Client: How does my starting nanobody sit on its target, a bacterial DUF35 domain-containing protein?

Target: MPRTVDDSLFTETPDGTALLGSRCDDCGAHTFPRQGGCPRCTGTAMADVALAREGTLWSFTVQGFRPKTPYRGPEEFAPYGVGYVELPGQLIVEARLTEHDPDRLEIGMPVRLEMIPFRVDEAGEPVLTFAFAPAGRS

Starting nanobody: EVQLVESGGGVVQPGGSLRLSCVASRIISNLLMMAWYRQTPGNQRDWLATIDIYGSTQYADSVKGRFTVSRDNAKNTVYLQMNSLRPEDTALYYCRDLQHDYWGQGTLVTVSS

In silico complex, binder last:
């Protein structure tokens, strides 16, 4: 199985890998990542929960070309999408999007969690992180 | 359906240079992260270099400073520029789509006097 950037962020479900968060038993607030205290009511009755793998694009930004102080390579100039994804009944999660063309992104569109390569480990195998992809792509 | 095709291999003298290409088929919509590997007979494939869709790169120590990976996203093509070649660089060179785990068929590089 490929490694992840942080295995504690994920859990396996029958439908695939999901983000592992917390739900407050006192007030119902969700968090990601997991945490021991509720950010809304300050309670400590936090239970682990596999977050929804599908959601909707709540908002997004696209970083374009940015000529800053001494630029030395292409690492910062490629367009990319960063979005806020609403997981139904749970929370909004900030994540990269696999779609980076702003003309192909739309607020409210359905998206699905996808594990993507982030880097390669010392053995030459991919190390995975999460992103959200437009749902319904064939 | 999805195909990666390497080219640019050949015979070169020590100290020479070659540029390898890896062309993805028109069906691949993007190349989120691509990598180069090489393999000698009887050994596992060794990772050499990685490039993501944003142009960020990572290199194995054995080739850092001599090899450069680059990409042309409009052509679905990734390149490996190999400079200061040595006899131990003789190998079959592969590209790999890390997201979908597709491999090319390889292109042979021979470095000999």
């Amino acid at each position: 199985m490929p490694r992840t950037v942080d295995d504690s962020l994920f859990t396996e479900t029958p439908d695939g890998t999901a983000l592992l968060g917390s739900r407050c038993d006192d007030c119902g607030a969700h968090t990601f990542p997991r945490q021991g205290g509720c950010p809304r009511c300050t309670g400590t009755a936090m239970a682990d929960v596999a977050l929804a793998r599908e959601g909707t694009l709540w908002s997004f930004t696209v970083q374009g070309f940015r000529p800053k102080t001494p630029y030395r390579g292409p690492e910062e100039f490629a367009p990319y999408g960063v979005g806020y994804v609403e997981l139904p009944g749970q929370l909004i999660v900030e994540a990269r999007l696999t779609e980076h063309d702003p003309d192909r992104l739309e607020i409210g569109m359905p998206v699905r969690l996808e594990m993507i390569p982030f880097r390669v480990d010392e053995a030459g195998e991919p190390v995975l992180t999460f992103a959200f992809a437009p749902a319904g792509r064939s | 359906e999805v195909q990666l095709v390497e080219s640019g291999g050949g015979v070169v003298q020590p100290g020479g240079s070659l540029r390898l290409s890896c062309v993805a088929s028109r069906i691949i919509s993007n190349l989120l992260m691509m990598a180069w590997y090489r393999q000698t007979p009887g050994n596992q494939r060794d990772w050499l270099a990685t490039i993501d869709i944003y142009g960020s790169t990572q290199y194995a120590d054995s080739v850092k400073g001599r090899f450069t990976v680059s990409r042309d996203n409009a052509k679905n093509t990734v390149y490996l520029q190999m400079n200061s070649l040595r006899p131990e660089d003789t190998a079959l060179y592969y590209c790999r789509d890390l997201q979908h785990d597709y491999w090319g068929q390889g292109t042979l590089v021979t470095v000999s006097s």

Consultant: All structures and binding effects here are computed predictions, not measurements. Numbering runs sequentially along each chain, without an antibody scheme.

The nanobody's Leu32 and Met33 in CDR1 and Leu98 and Gln99 in CDR3 cover the target strand from Ile116 to Arg119. Its Trp47, Thr50 and Gln58 gather around target Val120, while framework Tyr37 hydrogen-bonds to the backbone of target Gly124. In CDR2, Ile53 meets target His100, and Tyr54 lies against target Ala78, Pro79, Tyr80 and Arg96. The nanobody's own Arg96 forms a salt bridge with target Glu125, and its Gln99 hydrogen-bonds to target Glu114. This design is the reference until a candidate improves on it.

Client: Y54F would impair recognition of the target. True?

Consultant: True, predicted recognition is impaired. Phenylalanine keeps the ring against target Pro79 and Tyr80 and reaches His100, but gives up target Ala78 and Arg96. Only the hydroxyl is removed, so that group probably helps seat the ring.

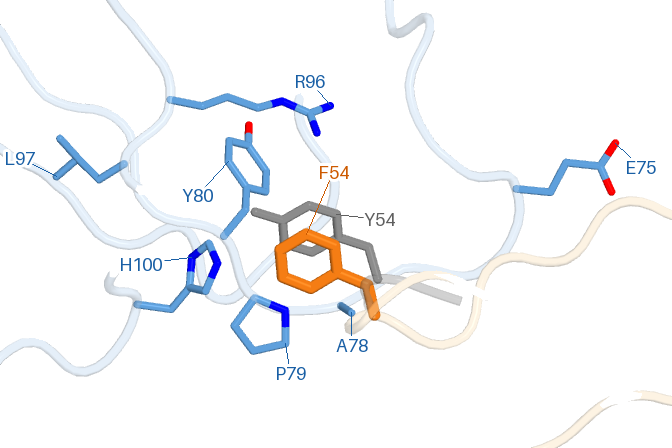
Y54F, with the old side chain gray, the new one orange and target residues blue, including Ala78, Pro79, Tyr80 and His100. Here and below, any dashes link polar atoms that lie close in one sampled model; the text goes by what most predictions agree on, which may be fewer bonds.

Client: Is R96N a gain or a loss for binding, in your view?

Consultant: A large predicted loss. Asparagine is short and neutral, so it cannot replace the salt bridge from CDR3 to target Glu125. No reliable binding arrangement emerges, which leaves that explanation an inference.

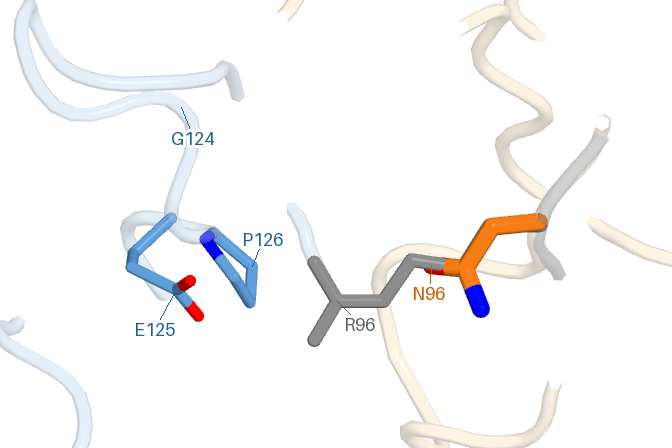
R96N laid onto the earlier design's pose, near target Gly124, Glu125 and Pro126.

Client: Any binding penalty from R96D?

Consultant: Yes, a heavy predicted penalty, and again the nanobody cannot be placed with confidence. Aspartate would bring a negative charge toward target Glu125, plausibly turning attraction into repulsion. The nanobody keeps Arg96.

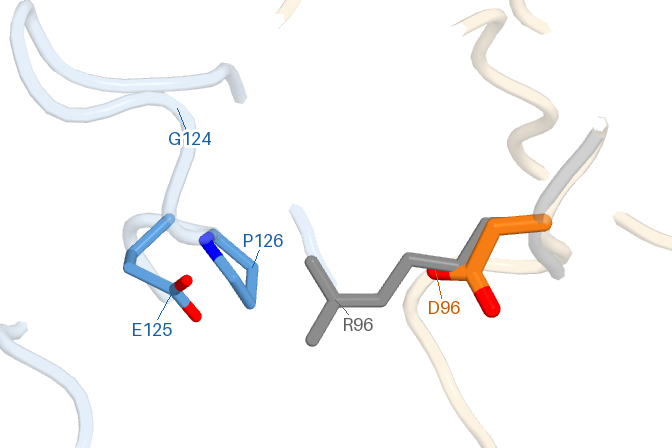
R96D overlaid on the earlier pose, beside target Gly124, Glu125 and Pro126.

Client: T50A would weaken recognition. Is that so?

Consultant: No, computed recognition improves greatly. Threonine in CDR2 rests against target Val120, whereas alanine only grazes it, and nanobody Gln58 now settles against that valine. The smaller side chain may relieve crowding or avoid burying a hydroxyl beside a nonpolar group. This candidate becomes the reference.

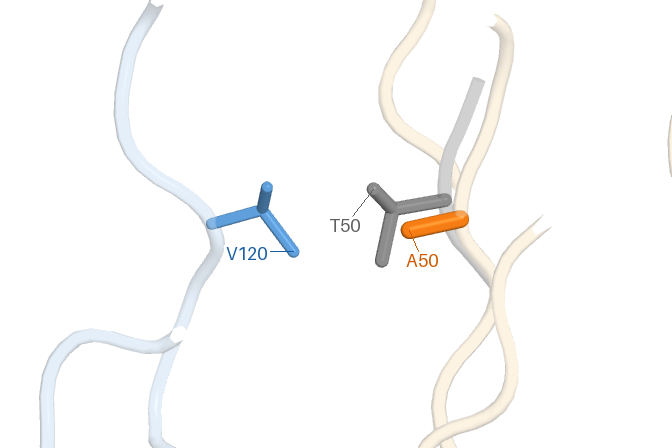
T50A beside target Val120.

Client: Would you call Q58W a gain or a loss?

Consultant: Seemingly a loss, as modelled. Tryptophan lies against target Arg119 and Val120 but forfeits glutamine's hydrogen bond to the Val120 backbone. Other contacts shift: nanobody Trp47 gains target Ala123, while nanobody Leu32 and Tyr37 lose their packing against target Thr98 and Gly124, respectively. Extra bulk apparently cannot compensate for a well-placed amide.

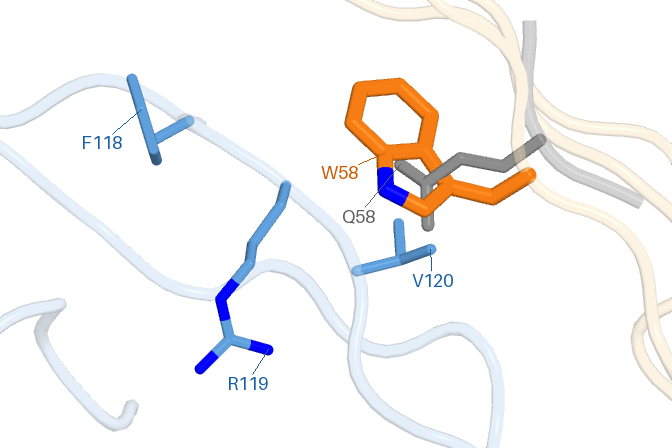
Q58W with target Phe118, Arg119 and Val120.

Client: Does Y54M carry a binding penalty?

Consultant: Yes, a penalty is predicted. In the current reference, nanobody Tyr54 leans on target His100. Methionine meets target Tyr80 instead, and nanobody Leu32 loses touch with target Thr98. A flexible chain may fill this spot less well than a flat ring.

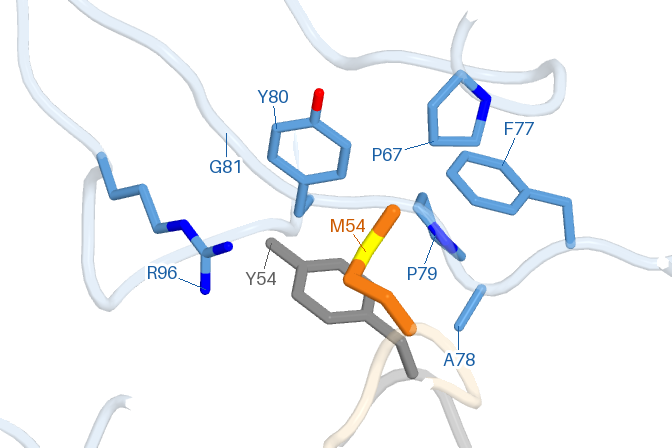
Y54M among target Pro79, Tyr80, Gly81 and Arg96.

Client: S56T would impair recognition. True?

Consultant: Not true; recognition is predicted to improve. Neither serine nor threonine at this CDR2 position makes a lasting target contact, so direct contacts do not explain the result. Nearby Tyr54 gains contact with target Ala78, and the branched threonine might subtly shape the loop. S56T joins T50A in the reference.

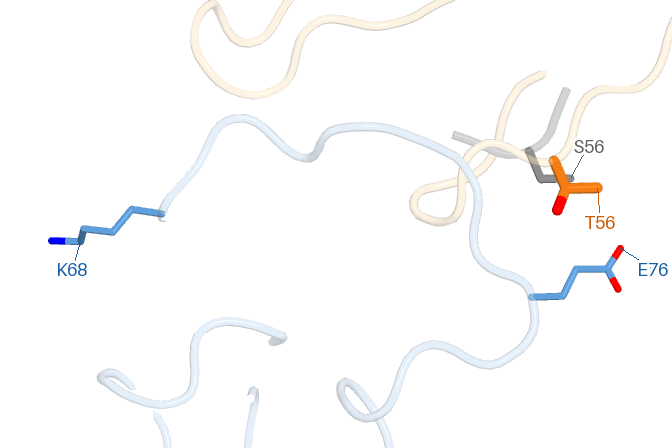
S56T with target Lys68 and Glu76.

Client: Is Q99R a gain or a loss for binding?

Consultant: A predicted gain. Arginine in CDR3 keeps the contact with target Pro117, replaces the hydrogen bond to Glu114 with a salt bridge, and both touches and hydrogen-bonds to Thr98. Its length and positive charge seem to suit this acidic patch. Elsewhere, nanobody Asn30 gains a hydrogen bond to target Glu99, though nanobody Tyr54 leaves target Ala78. The reference now carries T50A/S56T/Q99R.

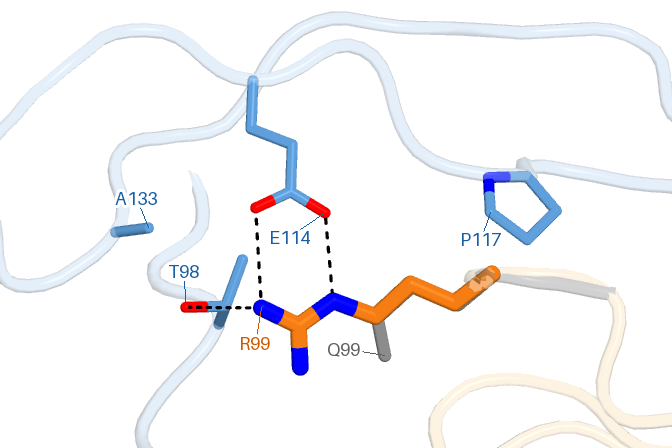
Q99R among target Thr98, Glu114, Pro117 and Ala133.

Client: Any penalty from R99L?

Consultant: Yes, a large one in predicted binding. Leucine still rests on target Pro117, but loses the salt bridge to Glu114 and the hold on Thr98. Nanobody Asn30 also loses its hydrogen bonds to target Glu99 and His100, while nanobody Gln58 picks up target Arg119. Nonpolar contact alone appears insufficient here.

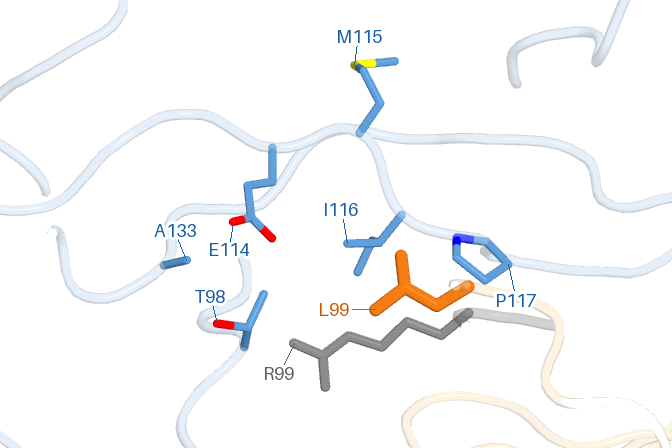
R99L with target Thr98, Glu114, Ile116 and Pro117.

Client: On this newer reference, Y54F would impair recognition. True?

Consultant: True, and this time the computed impairment is large. Nanobody Tyr54 now hydrogen-bonds to the backbone of target Tyr80 while touching His100. Phenylalanine, lacking the hydroxyl, merely lies against Tyr80, and nanobody Asn30 loses its bonds to target Glu99 and His100. The same substitution may cost more here because there is more of a polar network to disturb.

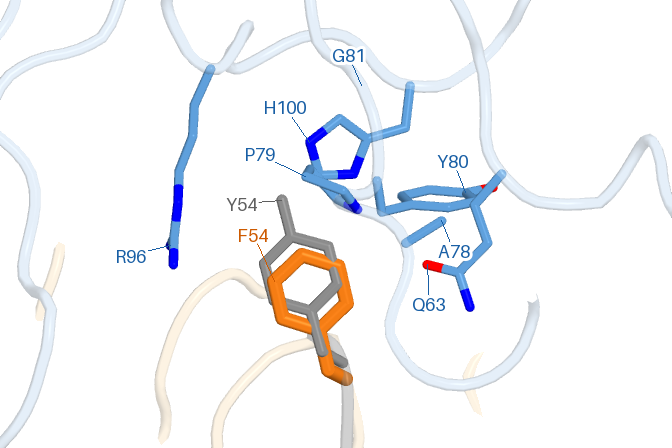
Y54F near target Pro79, Tyr80, Gly81 and His100.

Client: Does N30R come out as a gain or a loss?

Consultant: A loss, by prediction. Asparagine in CDR1 nestles against target Glu99 and hydrogen-bonds to it and to the His100 backbone. Arginine finds no stable partner, despite the acidic residues nearby. Fit seems to matter more than complementary charge at this spot.

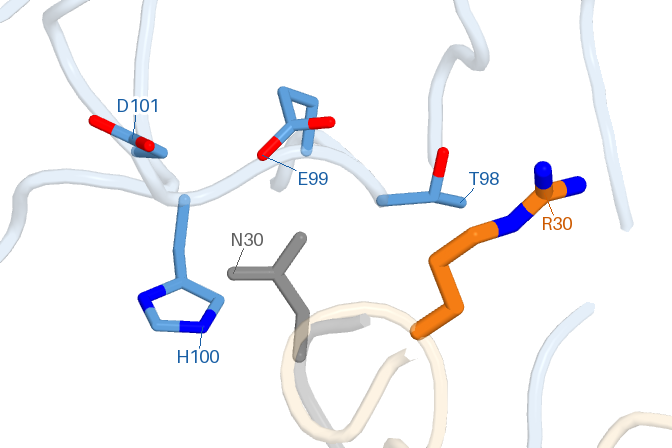
N30R beside target Thr98, Glu99, His100 and Asp101.

Client: Is there a binding penalty for Y54R?

Consultant: Yes, one is expected. Arginine touches target Tyr80 but loses tyrosine's backbone hydrogen bond there and its contact with His100. It also places a positive charge close to the target's Arg96, which probably repels it. Nanobody Asn30 loses its bond to the target His100 backbone as well.

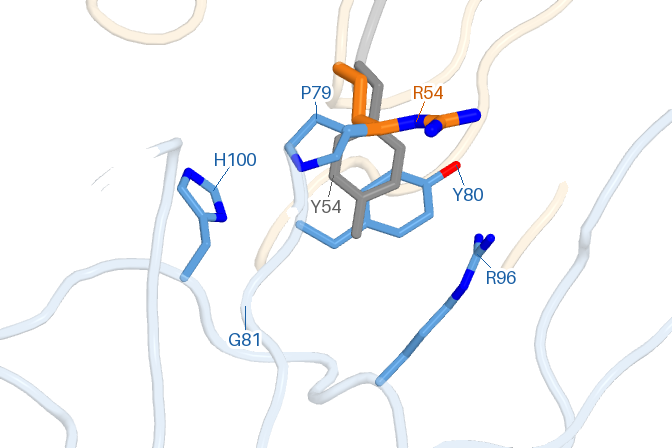
Y54R with target Tyr80, Arg96 and His100.

Client: N30S would harm recognition. Is that true?

Consultant: True, modelled recognition suffers. Serine only brushes target Thr98, and asparagine's hydrogen bonds to target Glu99 and His100 are gone. Serine is polar but probably too short to span them. Since the longer arginine also falls behind, asparagine's size and amide group look well matched to the site.

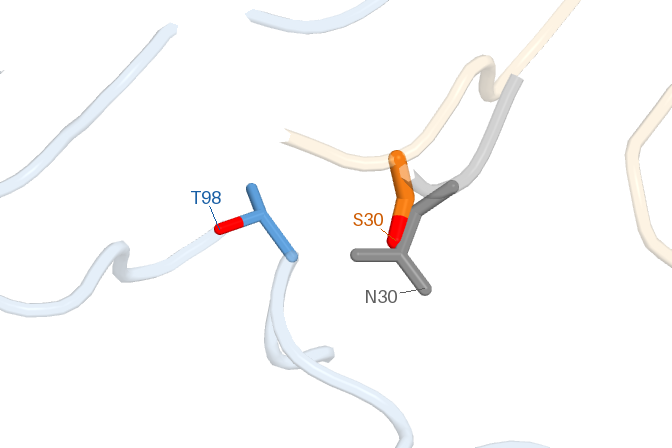
N30S near target Thr98, with the old binder laid onto the new pose.

Client: In your view, is Y54L a gain or a loss?

Consultant: Seemingly a loss in computed binding. Leucine contacts target Tyr80, but its side chain cannot hydrogen-bond to the backbone and no longer meets His100. Nanobody Asn30 again loses its bonds to target Glu99 and His100, suggesting that CDR1 and CDR2 support each other's placement.

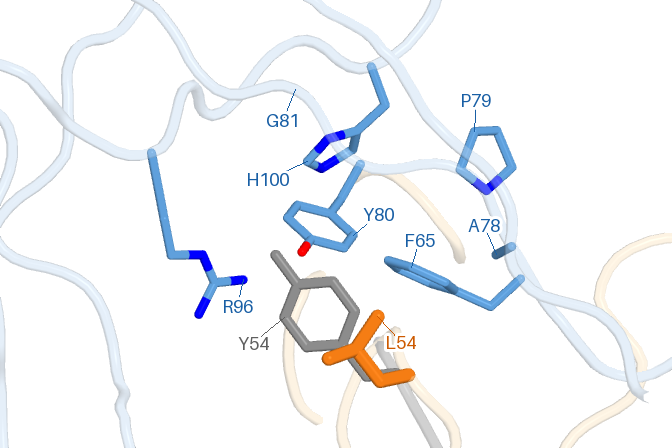
Y54L among target Phe65, Pro79, Tyr80 and His100.

Client: Any binding penalty from Y54H?

Consultant: Yes, a predicted penalty. Histidine sits against target Tyr80 without tyrosine's backbone hydrogen bond or its contact with target His100. It offers a ring and polar atoms, but probably lacks the reach of the tyrosine hydroxyl.

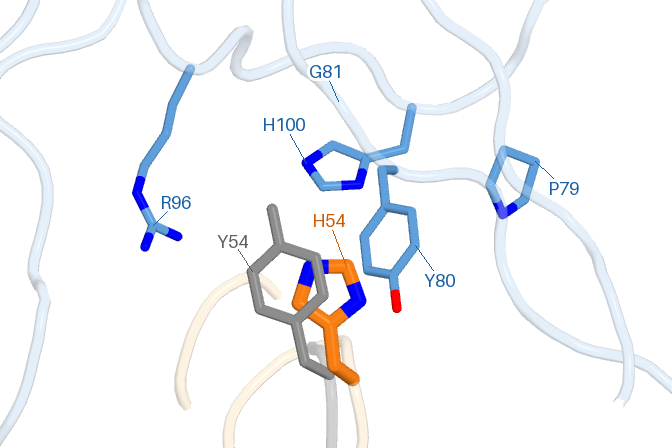
Y54H beside target Pro79, Tyr80, Arg96 and His100.

Client: R99G would impair recognition. True?

Consultant: True, predicted recognition falls sharply. Glycine hardly reaches target Pro117 and loses the links to Thr98 and Glu114. Nanobody Asn30 loses its bonds to target Glu99 and His100, and a new hydrogen bond from nanobody Arg96 to the target Gly124 backbone does not make up the difference. Glycine may loosen CDR3, but leucine's similar result points to arginine's missing polar contacts.

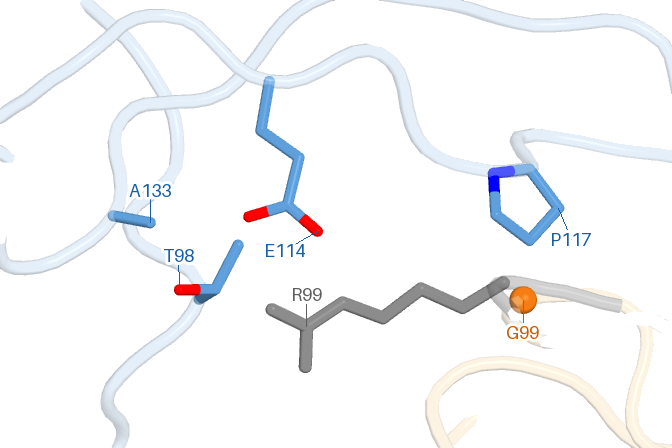
R99G with target Thr98, Glu114, Pro117 and Ala133.

Client: Which design is best overall?

Consultant: The T50A/S56T/Q99R design. It is predicted to bind far better than the start, and its interface is modelled with confidence.

Final nanobody: EVQLVESGGGVVQPGGSLRLSCVASRIISNLLMMAWYRQTPGNQRDWLAAIDIYGTTQYADSVKGRFTVSRDNAKNTVYLQMNSLRPEDTALYYCRDLRHDYWGQGTLVTVSS

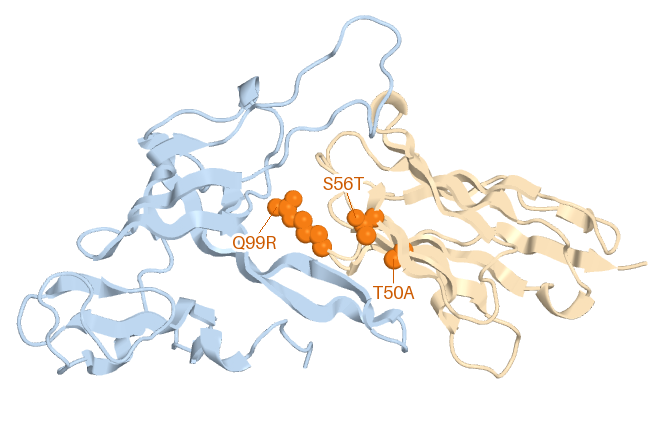
The whole final complex, with the target pale blue, the nanobody pale orange and the T50A/S56T/Q99R side chains as orange spheres.

Client: What does this target want from a binder?

Consultant: The predictions favor arginines at nanobody positions 96 and 99, paired with target Glu125 and Glu114, respectively. They also favor polar side chains of suitable reach: Asn30 for target Glu99 and the His100 backbone, Tyr54 for the target Tyr80 backbone, and Gln58 for the target Val120 backbone. Small alanine is preferred at nanobody position 50, and threonine at 56, although the reason for the latter is unclear.

Nanobody Leu32, Met33 and Leu98 supply nonpolar cover along target Ile116 to Arg119, with nanobody Tyr37, Trp47 and Ile53 completing the interface. None of these is varied, so their importance is inferred from the structure alone.

The predictions argue most strongly against giving up either arginine or removing the Tyr54 hydroxyl. They also disfavor the other replacements tried at 54, tryptophan at 58, and serine or arginine at 30. Positive charge appears to help where it reaches an acidic partner, but not where it displaces a well-fitted hydrogen bond or approaches the target's Arg96.